A nanobody against cytochrome c oxidase subunit II

The target is a bacterial cytochrome c oxidase subunit II, or possibly one domain of it, and the binder is a nanobody. All structures and outcomes here are computed, and none has been tested by experiment.

Target sequence: MKRRAFLALLVASAAWADEPAPRVIPISARKFEFSPAELELKLGEPVVLELTTEDVHMGFDAPALGLHADILPGRVARVPFTPDKPGSFEFACDVFCGSGHEEMSGVIKVRS

Starting nanobody: EVQLVESGGGLVQAGGSLRLSCVASGIINDDNIIAWYRQPPGNERDWVATITGSETFYADSVKGRFTVSRDNAKNTLYLQMNSLEPEDTATYYCWDKPSRIWGQGTLVTVSS

Computed backbone of the complex, before any changes:
Amino acid sequence: MKRRAFLALLVASAAWADEPAPRVIPISARKFEFSPAELELKLGEPVVLELTTEDVHMGFDAPALGLHADILPGRVARVPFTPDKPGSFEFACDVFCGSGHEEMSGVIKVRS
Amino acid sequence: EVQLVESGGGLVQAGGSLRLSCVASGIINDDNIIAWYRQPPGNERDWVATITGSETFYADSVKGRFTVSRDNAKNTLYLQMNSLEPEDTATYYCWDKPSRIWGQGTLVTVSS
């Protein structure tokens, strides 16, 4: 009974010790830009985007990657994601934030 | 499909109060993000307040004076405006994020 429990514990510990924590990428939004506006990621690299706004209700939409979040003052929006295809993928603010709204965008580059 | 109709605007003296209503027709989920915006004469639309679920968020210029609320049984969003100032003079709009639909607006004029 204890030998089976010890064996299972050792296998589980070894497997979990090899998994990396996701890379945390802070992105701040303000009228009318994201900072950073360009990200470089690796294919298969788990990340968490941590989105904040400095002024008003903003959005984050990267439709080719299936990513979406609302960014509200005083809150951190967390978007976990693991890139599964290489390329360049546009993201944009999808909440009206003023006259520069239509130009508020960035790029996620995923390299193999 | 959502349609939004604002009402409750009018002429009020500084220091007064008004309550605006935004009635939605169509299907609204509890997860809908609905916001109030305002457009002062000769200016762009500015964000005022957002309600998502039971949480509320406000622009600094209205915090403490304005309160947003929702009555899901009536498909209605409210904006309670207290301690009105002449700078609050604007056309007020509600906006539904999933549909990206604006209402027609309701004019609030605050006289000194």

Numbering runs sequentially along each chain, without an antibody scheme. The target site combines strand residues Gly59 and His68 to Asp70 with loop residues Asp55 to His57, Leu72, Pro73, Arg75, Asp94 to Phe96, Gly98 and Ser99.

In the starting model, the binder's CDR1 rests Ile33 against Asp70. In CDR2, Thr50 meets His57 and Leu72, Glu55 pairs with Arg75, and Phe57 lies against Leu72 and Arg75. In CDR3, Trp95 touches Val95, while Lys97 forms salt bridges with Asp70 and Asp94. Framework residues cover Val56, His57, Pro73, Phe96, Gly98 and Ser99. Every change below is to the binder.

The first step combines F57I in CDR2 with W95L in CDR3, and predicted binding falls far below that of the starting design. Aromatic rings that lay against the target's Leu72, Arg75 and Val95 give way to smaller side chains, and the model finds no reliable placement for the binder. The loss cannot be divided between the changes.

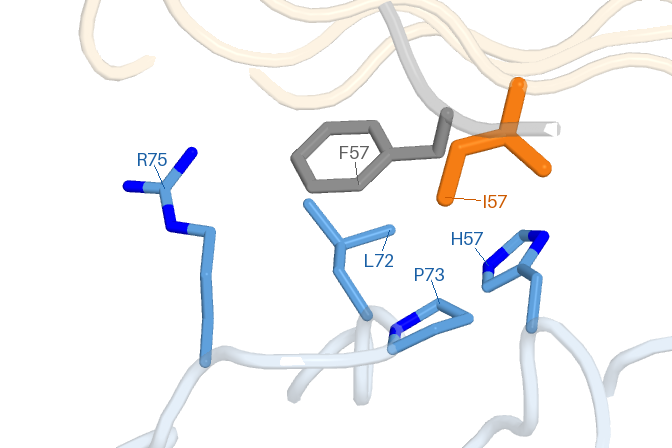
F57I near the target's His57, Leu72, Pro73 and Arg75, with the old side chain gray, the new one orange and target residues blue. Each close-up shows one of several predicted models, with close polar atoms joined by dashes; only those that persist from model to model count as bonds in the text.

Relative to the starting design, F57L alone makes a much poorer predicted binder. Again no dependable pose emerges. Leucine is hydrophobic too, so Leu72 and Arg75 may need the broad, flat face of a ring.

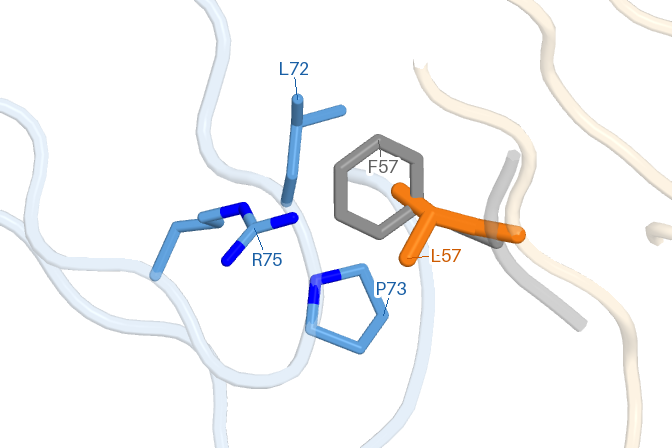
F57L beside the target's Leu72, Pro73 and Arg75.

For T52D in CDR2, the computed result is a gain in binding. Thr52 only grazes the target's Leu72, whereas Asp52 forms a salt bridge with Arg75. A little-used position now offers a complementary charge, which probably explains the gain. The change is kept.

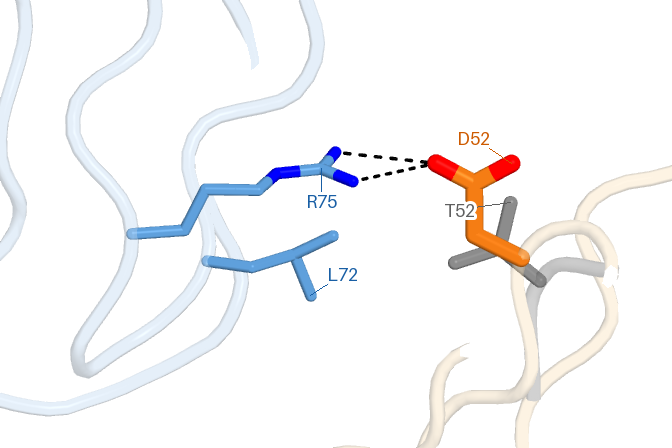
T52D with the target's Leu72 and Arg75.

In predicted binding, I33L in CDR1 together with R100D in CDR3 improves on the best design so far, and both are carried forward. Leu33 keeps the contact with the target's Asp70 and also reaches His57. Arg100 had a salt bridge and a backbone hydrogen bond with Asp94, while Asp100 has no lasting contact. Against the target's Phe96, the binder's Arg45 takes over from Tyr37. This step alone cannot show which change helps.

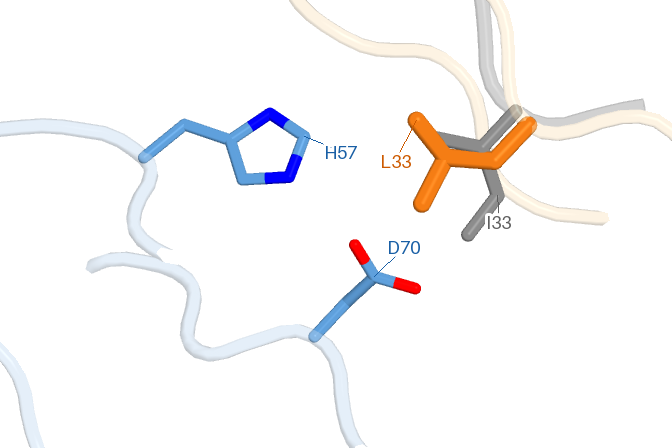
I33L with the target's His57 and Asp70.

Reverting with L33I gives an equivalent predicted binder, so Leu33 stays. Isoleucine touches the target's Asp70 but not His57, apparently at little cost. This points to R100D as the likelier source of the previous gain, though its contacts do not explain why.

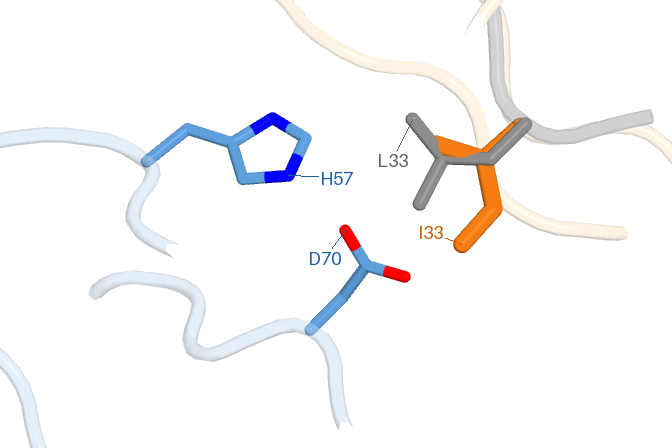
L33I with the target's His57 and Asp70.

With K97R in CDR3, modelled binding improves, and the change is kept. Arginine preserves lysine's salt bridges to the target's Asp70 and Asp94 and its packing against Asp70 and Val95, but gives up a hydrogen bond to His68. No new partner appears; perhaps the broad guanidinium group spans the aspartates more comfortably.

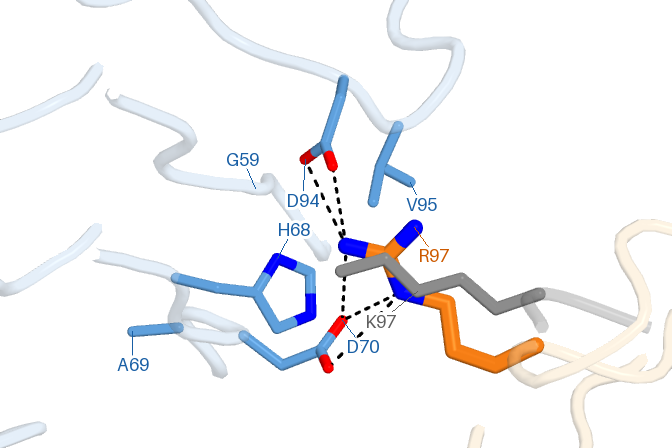
K97R among the target's His68, Asp70, Asp94 and Val95.

E55Q in CDR2 is neither a gain nor a loss in predicted binding, and Glu55 stays. The salt bridge to the target's Arg75 becomes a hydrogen bond. A neutral polar partner seems sufficient here, possibly because the binder's Asp52 already supplies a negative charge.

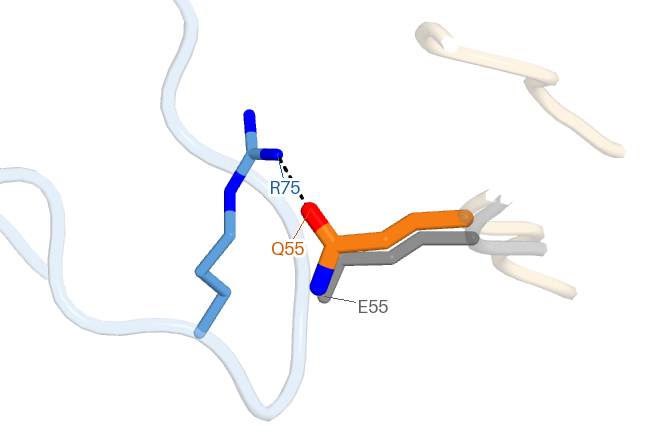
E55Q with the target's Arg75.

Relative to the best design so far, L33I with F57L makes a much poorer predicted binder. Ile33 lets go of the target's His57, and Leu57 touches Leu72 but not Arg75. The binder's Glu55 now leans on Arg75, and Thr50 loses its packing against His57. The earlier single changes make F57L the likelier cause.

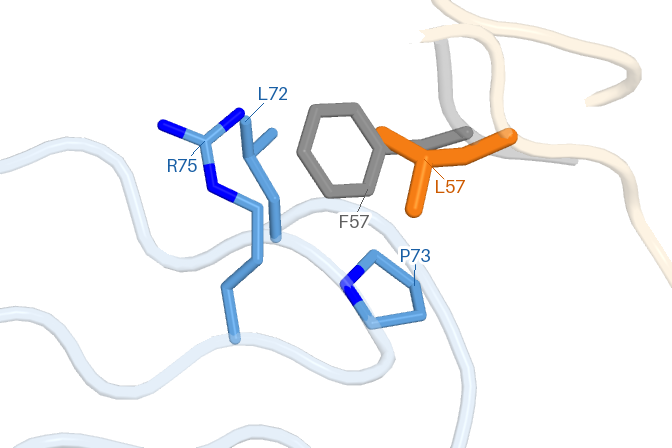
F57L with the target's Leu72, Pro73 and Arg75.

For F57I alone, the computed result is a loss in binding, though milder than with leucine. Ile57 keeps the target's Leu72 and picks up Pro73, but leaves Arg75. The new hydrophobic contact apparently cannot replace a ring lying along the arginine.

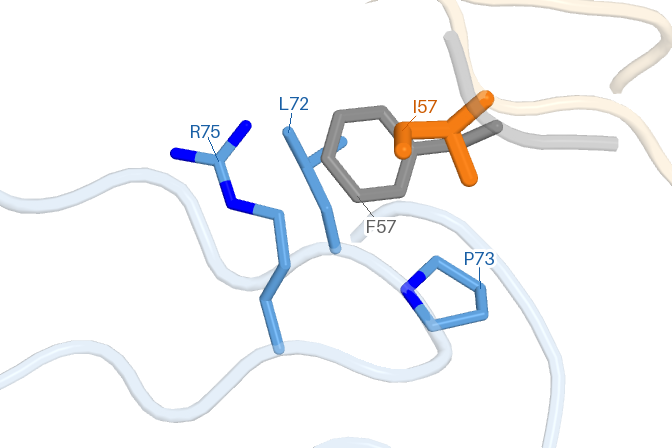
F57I with the target's Leu72, Pro73 and Arg75.

In predicted binding, R97L is a large setback. Leucine still touches the target's Val95, but the salt bridges to Asp70 and Asp94 disappear and the binder shifts position. The positive charge probably helps anchor CDR3 on this acidic patch.

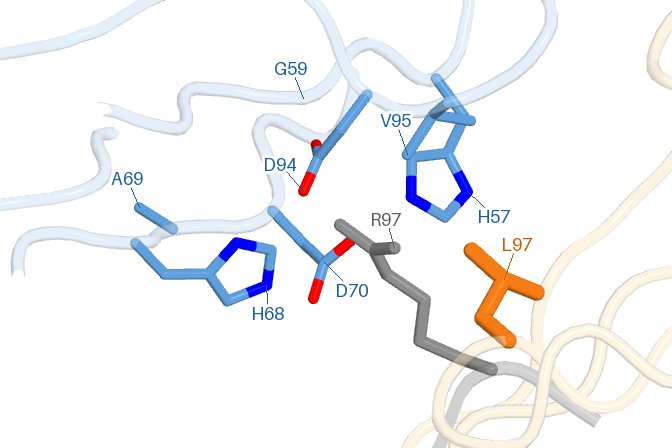
R97L among the target's Asp70, Asp94 and Val95.

R97W also makes a much poorer predicted binder, with no convincing pose. Tryptophan is bulky and uncharged, so it cannot reproduce arginine's pairing with the target's Asp70 and Asp94. Size seems to be no substitute for charge.

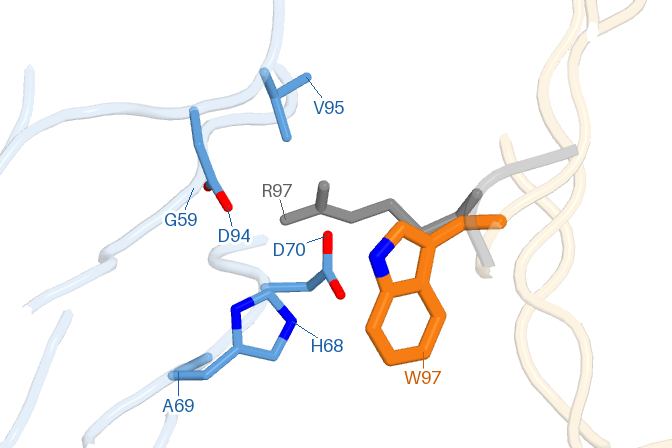
R97W laid onto the earlier design's pose, near the target's Asp70, Asp94 and Val95.

For L33N, the result is a loss in modelled binding. Asn33 hydrogen-bonds to the target's Asp70 in place of leucine's packing against His57 and Asp70. Since isoleucine manages without His57, the cost more likely comes from losing a nonpolar side chain. A new hydrogen bond need not help, because its partners must give up water to form it.

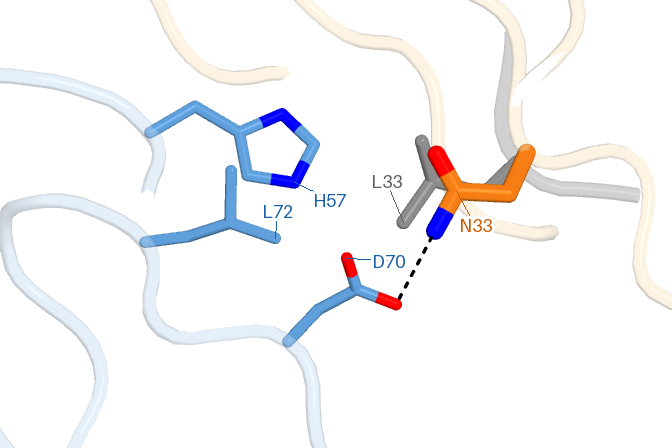
L33N with the target's His57, Asp70 and Leu72.

F57L, now made alone on the best design so far, sharply lowers predicted binding. With the ring gone from the target's Leu72 and Arg75, the model cannot settle on a pose. The gains made elsewhere do not appear to compensate.

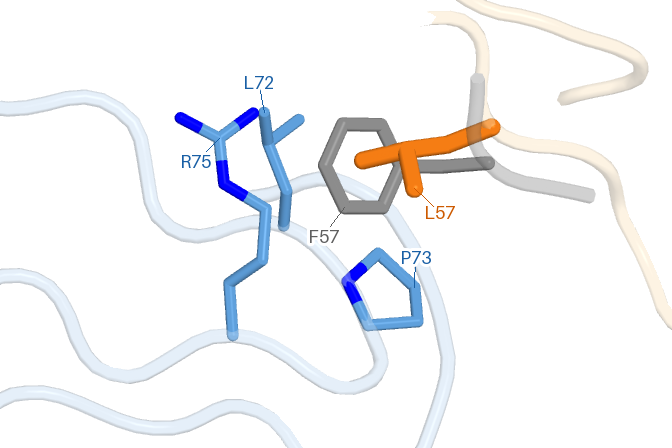
F57L near the target's Leu72, Pro73 and Arg75.

F57M likewise gives a far weaker predicted binder. Methionine reaches both Leu72 and Arg75 on the target, just as phenylalanine does, so the contacts alone do not explain the drop. A flexible chain may be a poor replacement for a rigid ring.

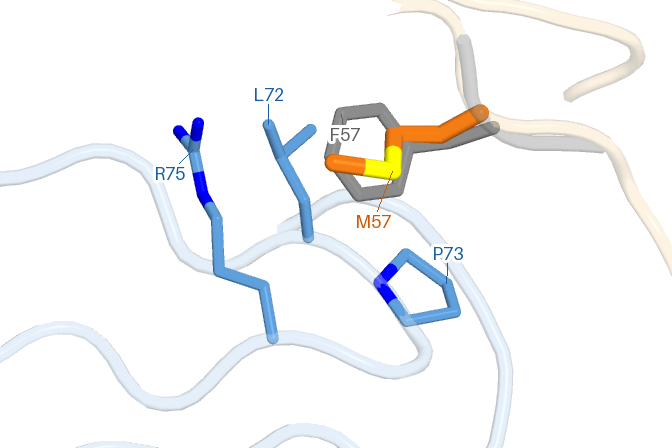
F57M with the target's Leu72, Pro73 and Arg75.

For T50V with F57Y, both in CDR2, the computed result is a large loss in binding. Tyr57 still lies against the target's Leu72 and Arg75. Valine lacks threonine's hydroxyl, loses the hydrogen bond and packing with His57, and only brushes Leu72. That makes T50V a plausible cause, but tyrosine's added hydroxyl could also be responsible.

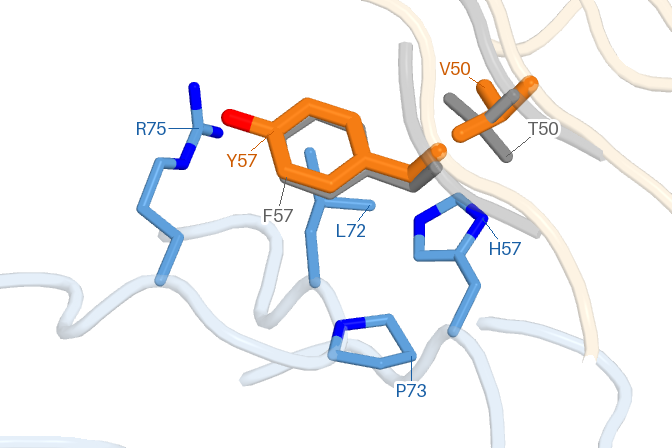
F57Y and T50V with the target's His57, Leu72, Pro73 and Arg75.

In predicted binding, D31N with N32Q in CDR1 is level with the best design so far, and neither is kept. These positions have no persistent contact with the target before or after, which fits their tolerance of mild polar substitutions.

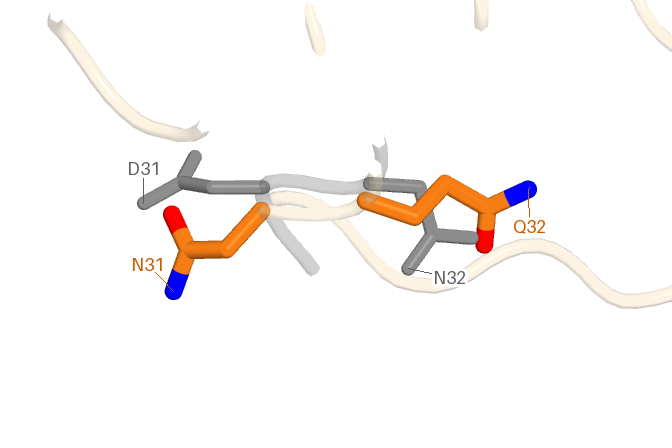
D31N and N32Q, with no target residue close enough to be drawn.

D52R with R97K makes a poorer predicted binder. Arg52 loses the salt bridge to the target's Arg75, brings a like charge into its neighbourhood, and only skims Asp70 and Leu72. Lys97 keeps its salt bridges and regains the hydrogen bond to His68, while the binder's Tyr37 bonds to the backbone of Phe96. Both changes remove residues that helped earlier, so either or both may contribute.

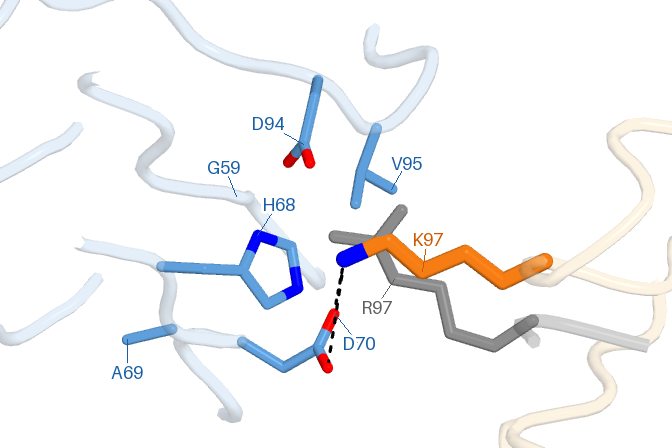
R97K among the target's His68, Asp70, Asp94 and Val95.

For L33M with F57L, modelled binding drops steeply. Met33 keeps leucine's contacts with the target's His57 and Asp70, but Leu57 holds only Leu72. As before, the binder's Glu55 leans on Arg75 and Thr50 stops packing against His57. F57L alone causes a loss of this size, so little can be concluded about methionine.

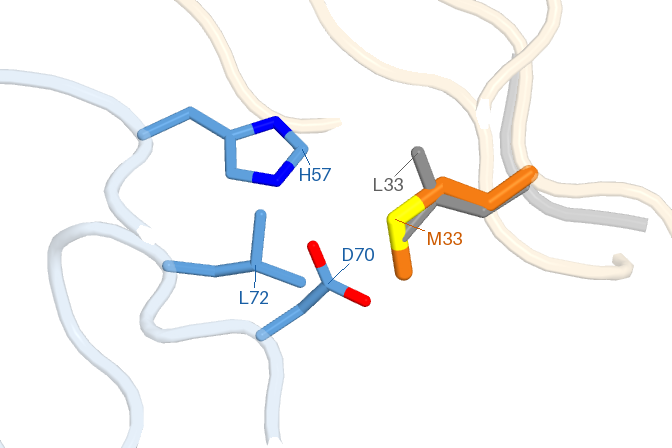
L33M with the target's His57, Asp70 and Leu72.

D30E in CDR1 is neither a gain nor a loss in predicted binding, and Asp30 stays. The change lengthens an acidic side chain that does not steadily touch the target in either form.

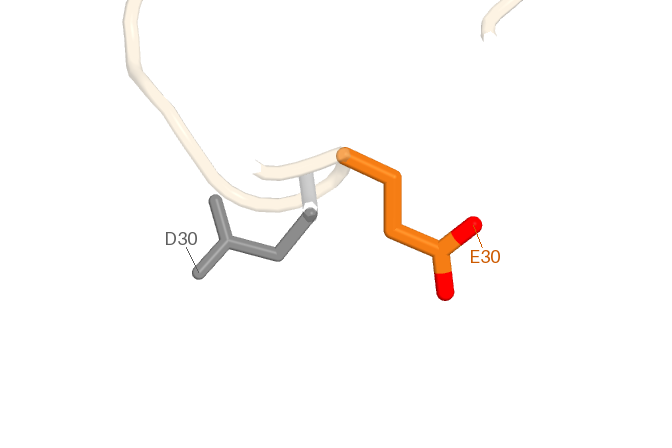
D30E, with no target residue close enough to be drawn.

The best design overall carries I33L, T52D, K97R and R100D. It is predicted to bind far better than the starting nanobody, and its interface is modelled with confidence.

Final nanobody: EVQLVESGGGLVQAGGSLRLSCVASGIINDDNLIAWYRQPPGNERDWVATIDGSETFYADSVKGRFTVSRDNAKNTLYLQMNSLEPEDTATYYCWDRPSDIWGQGTLVTVSS

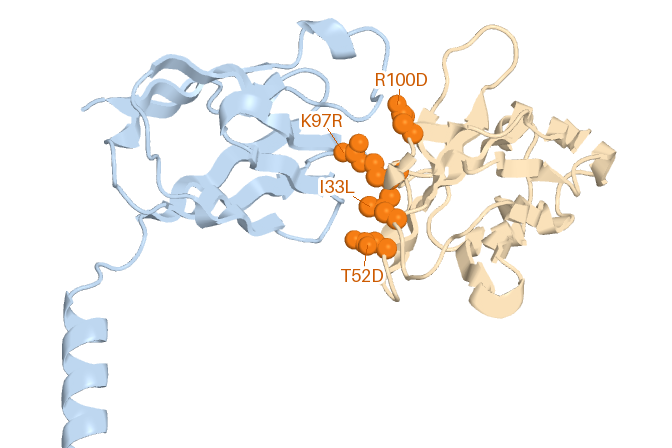
The whole final complex, with the target pale blue, the binder pale orange and side chains that differ from the start as orange spheres.

The predictions favor a binder that covers the target's Leu72 and Arg75 with phenylalanine at position 57 and meets Asp70 and Asp94 with a positive charge at 97, preferably arginine. They also favor aspartate at 52 to pair with Arg75, and a nonpolar leucine or isoleucine at 33. Position 55 accepts glutamate or glutamine. Aspartate appears preferable to arginine at 100, for unclear reasons, and positions 30 to 32 tolerate conservative changes.

The binder's Thr50 against His57 and Trp95 against Val95 are worth retaining, though neither was changed alone. Its framework Trp47 and Glu44 also contribute contacts but were never varied. The predictions argue against non-aromatic side chains at 57, uncharged hydrophobic ones at 97, asparagine at 33 and, less certainly, a positive charge at 52.